# Shaping a minibinder against elongation factor 1-beta

The surface this binder covers on elongation factor 1-beta from Halolamina is a stretch of beta strands, bordered by loops and a little helix. Leucine, isoleucine and proline side chains give it nonpolar patches, glycines leave parts of its backbone accessible, and an arginine and several acidic residues supply charge. The minibinder, 80 residues long, lays its first two helices across this surface.

Target sequence: MSTKSSEGSAVRRQPIGVTCTVSVPRNAAGDLETGVRDRLGDADGVDTVEAVDLEGIRPGLNDLTVNVSASLLVDDTGDVGTRLEERFGVSDVEVELRTGPP

Starting binder sequence: SNLSPAERRRRDRVVSIIKTVIDYIREYIKKGANAKDDYDIARKVYNFGMSEYKKLGAEEIKRELQKVTELMAELRRLMQ

This is the structural model for those sequences.
Amino acid sequence: MSTKSSEGSAVRRQPIGVTCTVSVPRNAAGDLETGVRDRLGDADGVDTVEAVDLEGIRPGLNDLTVNVSASLLVDDTGDVGTRLEERFGVSDVEVELRTGPP
Amino acid sequence: SNLSPAERRRRDRVVSIIKTVIDYIREYIKKGANAKDDYDIARKVYNFGMSEYKKLGAEEIKRELQKVTELMAELRRLMQ
Repeated sequence: MSTKSSEGSAVRRQPIGVTCTVSVPRNAAGDLETGVRDRLGDADGVDTVEAVDLEGIRPGLNDLTVNVSASLLVDDTGDVGTRLEERFGVSDVEVELRTGPP
Repeated sequence: SNLSPAERRRRDRVVSIIKTVIDYIREYIKKGANAKDDYDIARKVYNFGMSEYKKLGAEEIKRELQKVTELMAELRRLMQ
């Protein structure tokens, strides 16, 4: 469809909830939460990572597997789960759409 | 202080994460793993736990953080 509806409305970020699994190499630099925020925020269409909660951790030989619950503001909820899973180390993404002002 | 039920669950998850990492590091010390990598992991979990402690004020978190500090000191000695 040729509409540019994002241009035709005030840019309103849509709140979503996400649960996912993030793999962090044992020798990765930086804090765990910051690394998770950066990976989720790097996905196409993610405007803001509002909250990141670490739900669990499973240490492994080469990495730490972190279970994550996050709150994001996104431009478009379409395919957002797929875009998040395209981030390196992010898997098992489940998206919860939230009701809120458009 | 008085934590809501949701805050108590969050506290327990934070404590569990910290304990899991402590146990992991202790096992890697026994195996002669890279002390630098283990120290970096301990610092990551310390920063995470401190951030959560600032939000929740839960003494259970503080107690686990003290254990992490002891592990970091041990790992620093192993790094020479």

All structures and binding effects here, however plausible, are computed rather than measured. Each mutant carries one swap in the binder and is compared with the reference, meaning the best design so far, which at first is the starting sequence.

## The acidic strand and the flanking loops

R13, on binder helix 1, lies against target E55 and forms a salt bridge with it. Is R13W a help, a hindrance or neither? A large hindrance, by prediction. The mutant has no dependable placement on the target, so its contacts cannot be read. Tryptophan probably suits this acidic spot poorly, being rigid, bulky and uncharged.

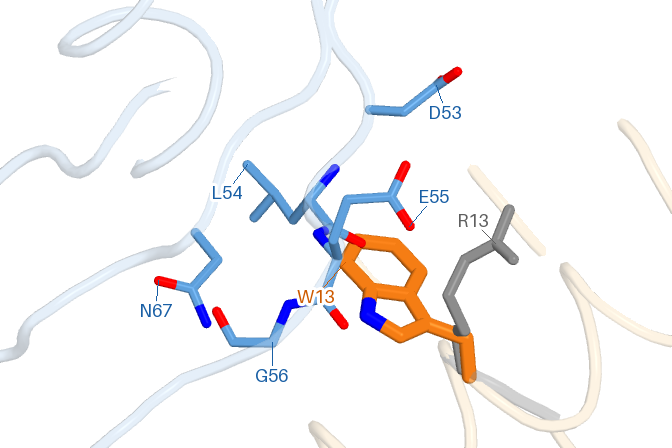
R13W overlaid on the reference pose near target D53, L54 and E55, with the old side chain gray, the new one orange and target residues blue. Dashes in these pictures mark polar contacts in a single prediction; only those that persist from model to model count as bonds in the text.

On binder helix 2, K44 donates hydrogen bonds to the backbone of target A28 and G30 and leans on L32. Would you class K44Y as affinity-enhancing, affinity-reducing or neutral? Strongly affinity-reducing, as modelled. No trustworthy arrangement of the complex emerges. A stiff ring tipped with a hydroxyl may be unable to follow the loop as flexible lysine does.

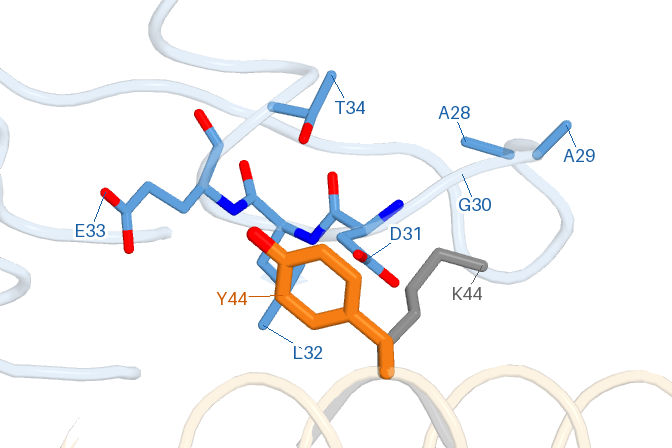
K44Y overlaid on the reference pose beside target A28, G30, D31 and L32.

Y24, on binder helix 1, rests on target P59 and hydrogen-bonds to R26 and the backbone of G60. Does Y24F help or hurt? It is predicted to help, and this mutant becomes the reference. Both hydrogen bonds go with the hydroxyl, while the ring lies against target P59 and G60. The ring seems to be the useful part: a hydroxyl must shed water to enter an interface, and its new bonds may not repay that cost.

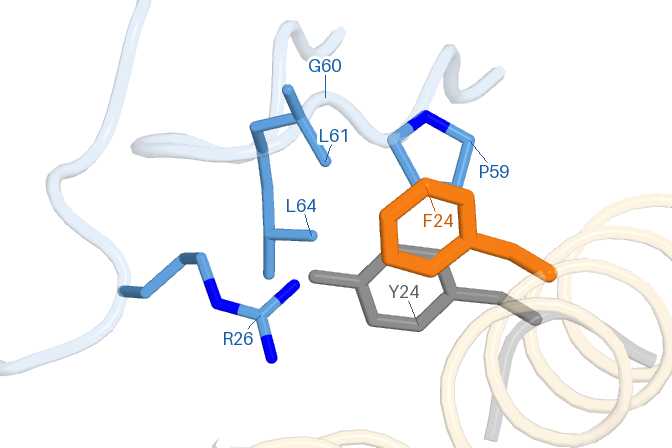
Y24F among target R26, P59, G60 and L61.

With binder F24 now covering target P59 and G60, where does F24Q land relative to the reference? Below it, in the prediction. Glutamine reaches only P59. Nearby contacts shift too: binder T20 loses target I57 and P59, and binder I17 trades L54 for E55. Although binder V21 and Y28 pick up contacts with P59, these apparently cannot replace a flat, nonpolar ring on the loop.

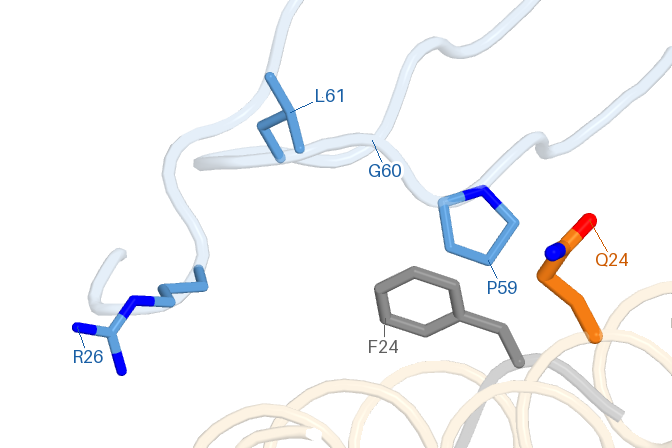
F24Q beside target P59, G60 and L61.

Binder K44 still hydrogen-bonds to the backbone of target A28 and G30. Does the design bind better with K44Q? No, it is expected to bind far worse. Glutamine keeps the bond to A28 and touches G30, D31 and L32, but the bond to G30 goes, as does the one from binder N47 to target D31. A neutral amide may pay the cost of burying polar atoms without lysine's attraction to this acidic neighbourhood.

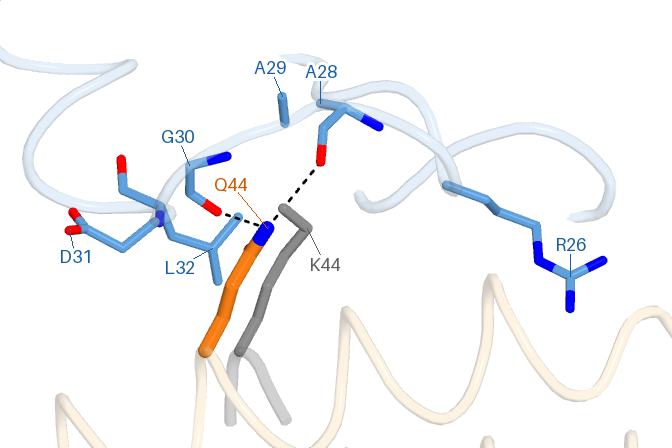
K44Q with target A28, G30, D31 and L32.

F24T puts a small, branched side chain in place of the binder ring that spans target P59 and G60. Which tag fits: better, worse or tie? Worse, as computed. Threonine touches P59 alone, and binder T20 again loses target I57 and P59 while I17 and V21 adjust as they do with glutamine. The shared pattern suggests that the ring also helps seat helix 1.

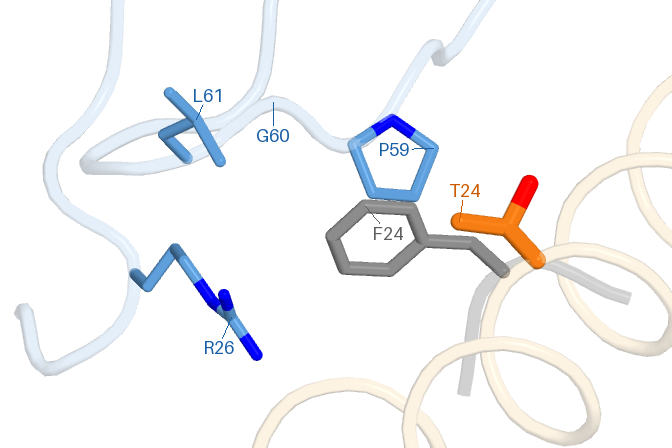
F24T next to target P59, G60 and L61.

## Along the target strands

T20, on binder helix 1, sits against target I57 and P59. What is your verdict on T20W: help, hindrance or neither? A severe hindrance is predicted. The binder's position becomes uncertain, leaving no new contacts to interpret. Plausibly, the space that holds threonine is too shallow for an indole, however nonpolar the surface beneath it.

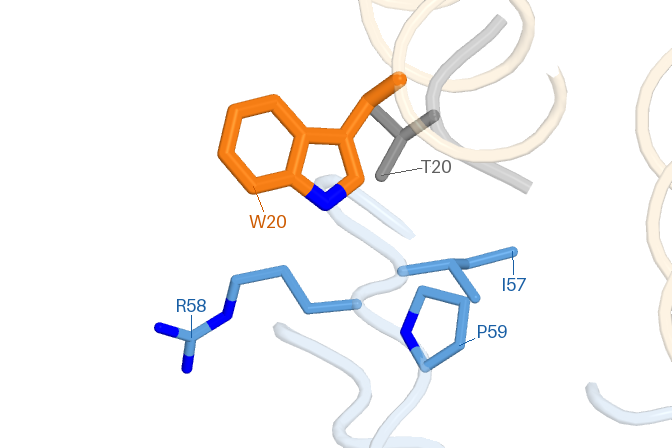
T20W alongside target I57, R58 and P59.

Near the start of binder helix 1, R10 forms a salt bridge with target D53. Is R10Y affinity-enhancing, affinity-reducing or neutral? Sharply affinity-reducing, by prediction. Tyrosine only grazes D53. The likely problem is that it gives up a charge pair and finds almost no surface to cover in return.

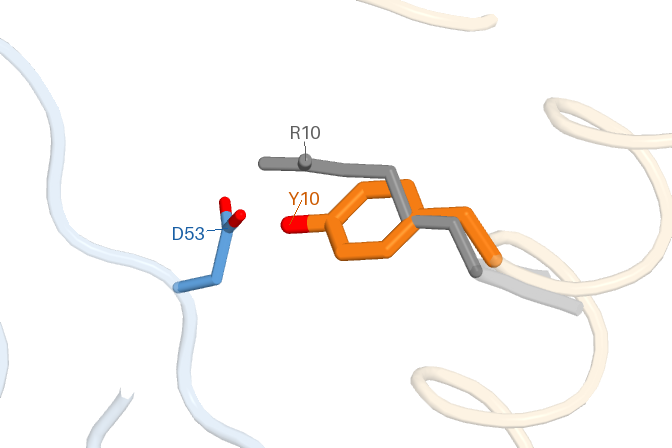
R10Y opposite target D53.

F48, on binder helix 2, makes a nonpolar contact with target L54. Does F48D help or hurt? It hurts badly in the model, which yields no reliable complex. Aspartate offers little to a leucine, and it would bring negative charge near target E33, already close to binder E52. Either effect could contribute.

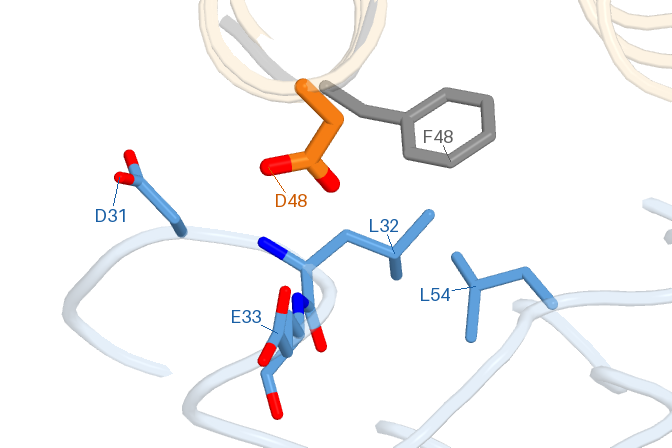
F48D overlaid on the reference pose near target L32, E33 and L54.

Binder V21, in helix 1, nestles against target I57. Where does V21W fall relative to the reference? Far below it, as computed. No convincing bound arrangement is found. Valine probably fills a tight space between helix and strand, where a double ring would push the two apart.

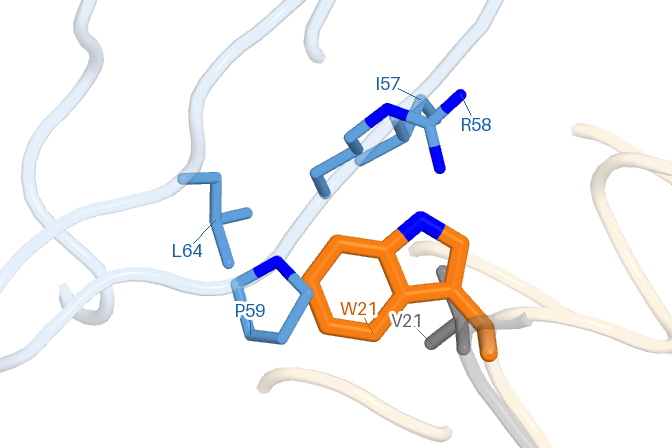
V21W with target I57, P59 and L64.

One helical turn away, binder I17 spans target L54, G56 and I57. Does I17W make the design bind better? No, predicted binding is worse. Tryptophan keeps those partners and adds E55, but binder T20 and V21 both lose target I57. Despite some gains elsewhere, including a hydrogen bond from binder R10 to the target L54 backbone, the larger residue seems to disturb its neighbours' fit.

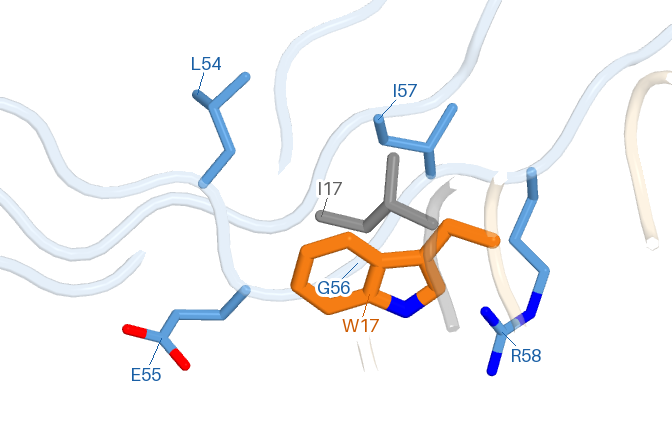
I17W over target L54, E55, G56 and I57.

## The loop facing helix 2 and the interface edges

The reference still carries only Y24F, and its K44 bonds to the backbone of target A28 and G30. Would you tag K44L better, worse or tie? Far better, by prediction, so Y24F+K44L becomes the reference. Leucine nestles among target R26, A28, D31 and L64, and its backbone hydrogen-bonds to that of L32. Target R26 leaves binder Y28 and D38 for a salt bridge with D37 and contact with D40, while binder R13 loses its bridge to target E55. A compact nonpolar side chain probably fits this hollow well and costs less to bury than lysine.

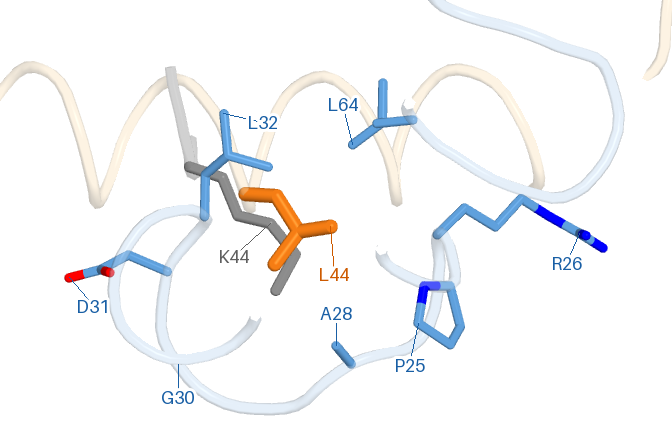
K44L among target R26, A28, D31, L32 and L64.

Back on helix 1, binder R10 still pairs with target D53. Do you judge R10M a help, a hindrance or neither? A hindrance, as modelled. Methionine lies against D53 but cannot form a salt bridge, and the backbone bond between binder L44 and target L32 also disappears. Together with the tyrosine result, this suggests that position 10 needs charge as well as reach.

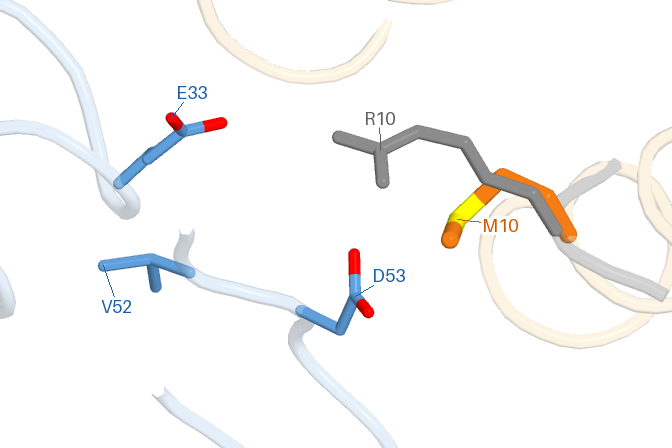
R10M near target E33, V52 and D53.

N47, on binder helix 2, now hydrogen-bonds to the backbone of target G30 and touches D31. Does N47R enhance affinity, reduce it or leave it alone? It reduces predicted affinity. Arginine keeps both contacts, and binder K55 gains a salt bridge to target E33, but binder L44 loses target L64 and its backbone bond to L32. The contacts at position 47 do not explain the drop; the longer side chain may unsettle the nearby leucine.

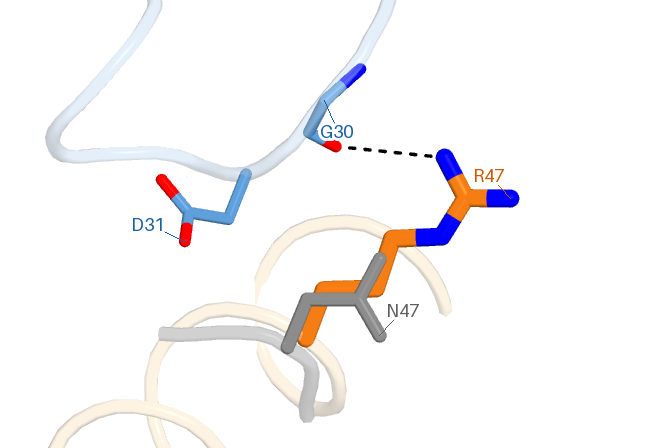
N47R beside target G30 and D31.

V21Y puts a phenol ring where the binder's valine meets target I57. Does it help or hurt? It is predicted to hurt greatly. As with tryptophan here, the binder cannot be placed with any certainty. Both results point toward a space too small for a large aromatic residue.

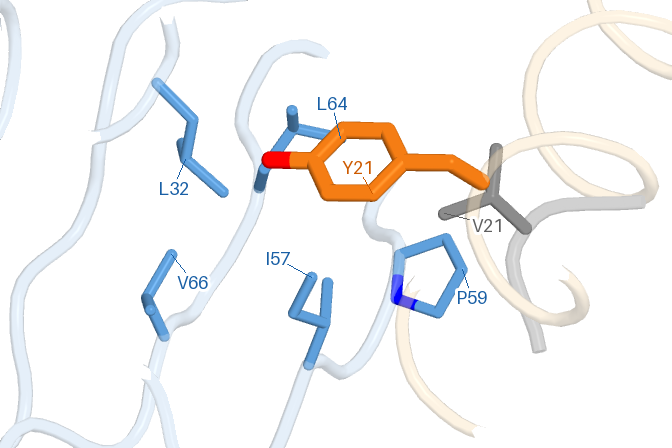
V21Y with target I57, P59, L64 and V66.

## Around target R26 and L61

D38, on binder helix 2, pairs with target R26 in the starting design but has no lasting target contact in the reference. Where does D38L land? Above the reference, as computed, and Y24F+D38L+K44L is carried forward. Leucine merely brushes target L61, and binder L44 loses target L64, so the contacts explain little. Removing an unpaired charge near a nonpolar residue may help, as may leucine's greater tendency to form a helix.

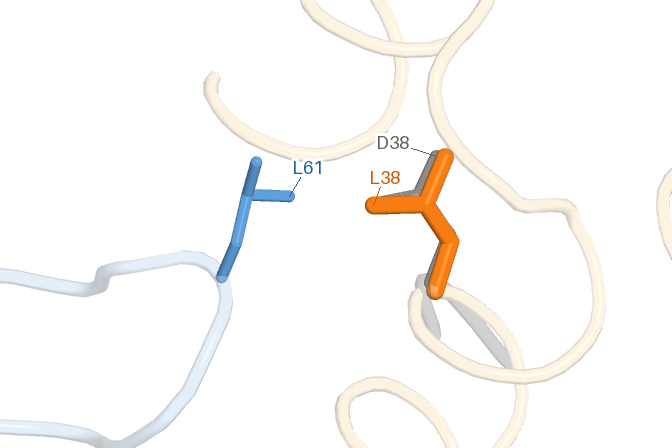
D38L next to target L61.

Binder L44 now touches target R26, A28 and D31 and shares a backbone hydrogen bond with L32. Is binding better with L44H? No, it is modelled as far worse. Histidine hydrogen-bonds to the backbone of R26 and A28 and reaches L64, but gives up D31 and L32. Binder N47 loses its bond to target G30, though binder K55 gains a bridge to E33. A polar ring seems a poor match for the hollow, even when it finds bonding partners.

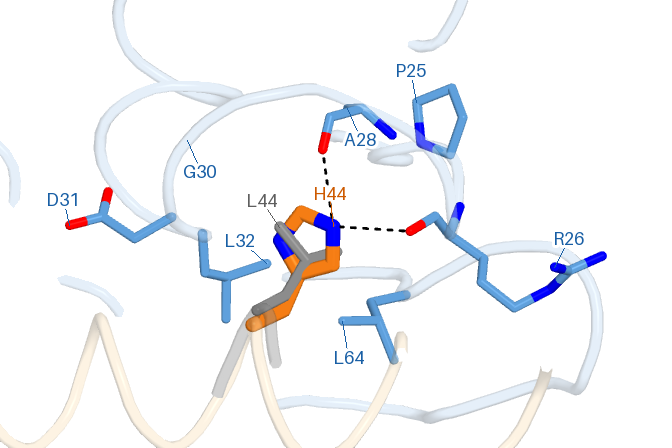
L44H among target R26, A28, D31, L32 and L64.

L44F replaces the same binder leucine, with its contacts to target R26, A28, D31 and L32, by a nonpolar ring. Better, worse or tie? Worse, by prediction. Phenylalanine spreads farther, adding target V24, G30 and L64, yet the backbone bond to L32 is lost, along with the bond from binder N47 to target G30. Its bulk may hold the loop out of hydrogen-bonding position, outweighing the wider contact.

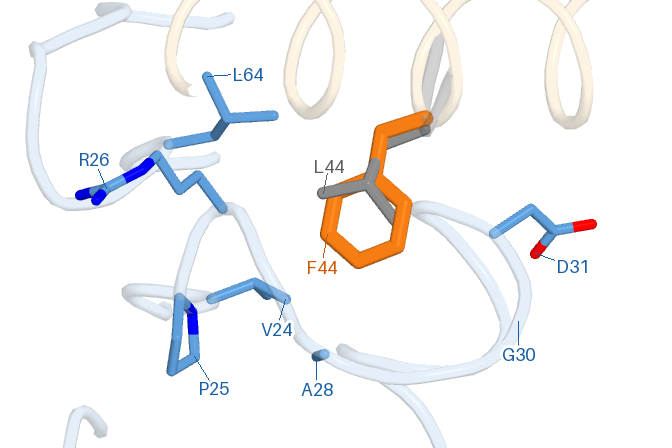
L44F with target V24, R26, A28, G30, D31 and L64.

On helix 1, binder F24 now lies across target P59, G60 and L61. Would you call F24L a help, a hindrance or neither? A large hindrance, as computed, and the reference stands. Leucine retains only P59, which binder V21 also comes to touch. Nonpolar character alone is apparently insufficient: like glutamine and threonine, leucine lacks the broad, flat face that covers this loop.

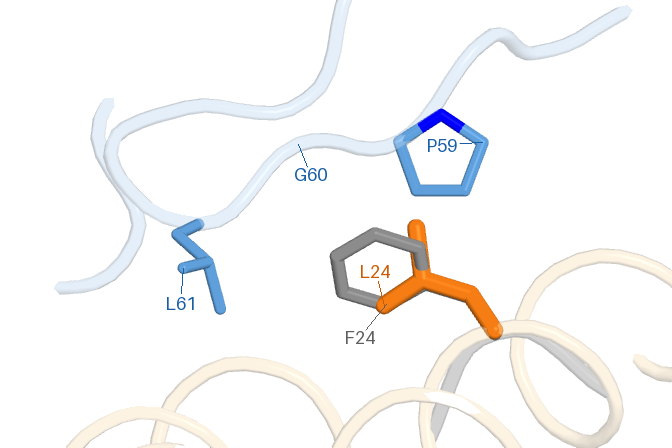
F24L beside target P59, G60 and L61.

## The whole interface

The best design of the series is Y24F+D38L+K44L. It is predicted to bind far better than the starting design, and its interface is modelled with confidence.

Final binder sequence: SNLSPAERRRRDRVVSIIKTVIDFIREYIKKGANAKDLYDIARLVYNFGMSEYKKLGAEEIKRELQKVTELMAELRRLMQ

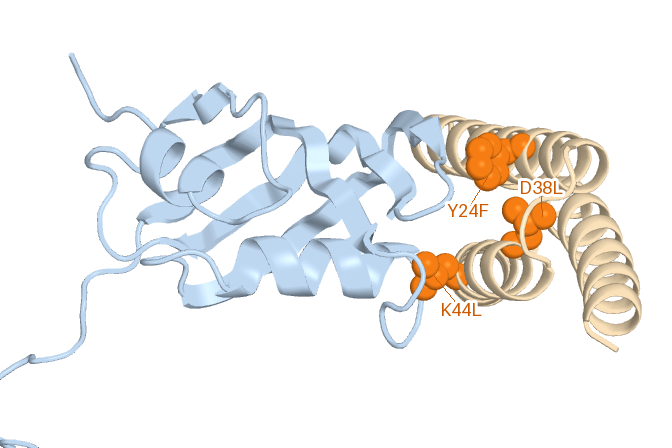
The whole final complex, with the target pale blue, the binder pale orange and the side chains that differ from the start shown as orange spheres.

On binder helix 1, the predictions favor arginines at positions 10 and 13, facing the acidic strand; in the final model both form salt bridges with target D53. Compact, branched residues follow, with binder I17, T20 and V21 all meeting target I57, and every large aromatic tried at these positions fares worse. Position 24 does call for a ring, with phenylalanine preferred over target P59, G60 and L61.

On binder helix 2, the predictions favor leucine at 44 against the loop from target R26 to D31, ahead of the charged, polar and aromatic alternatives tried. They also favor asparagine over arginine at 47, phenylalanine over aspartate at 48 beside target L32 and L54, and leucine over aspartate at 38, although the reason for that last preference is unclear.

By these predictions, the things to avoid are extra bulk over the target strand, loss of the arginines facing its acids, and acidic or polar replacements for binder F24, L44 and F48. Additional contacts are no guarantee of a gain, so check what each new side chain does to the fit of its neighbours.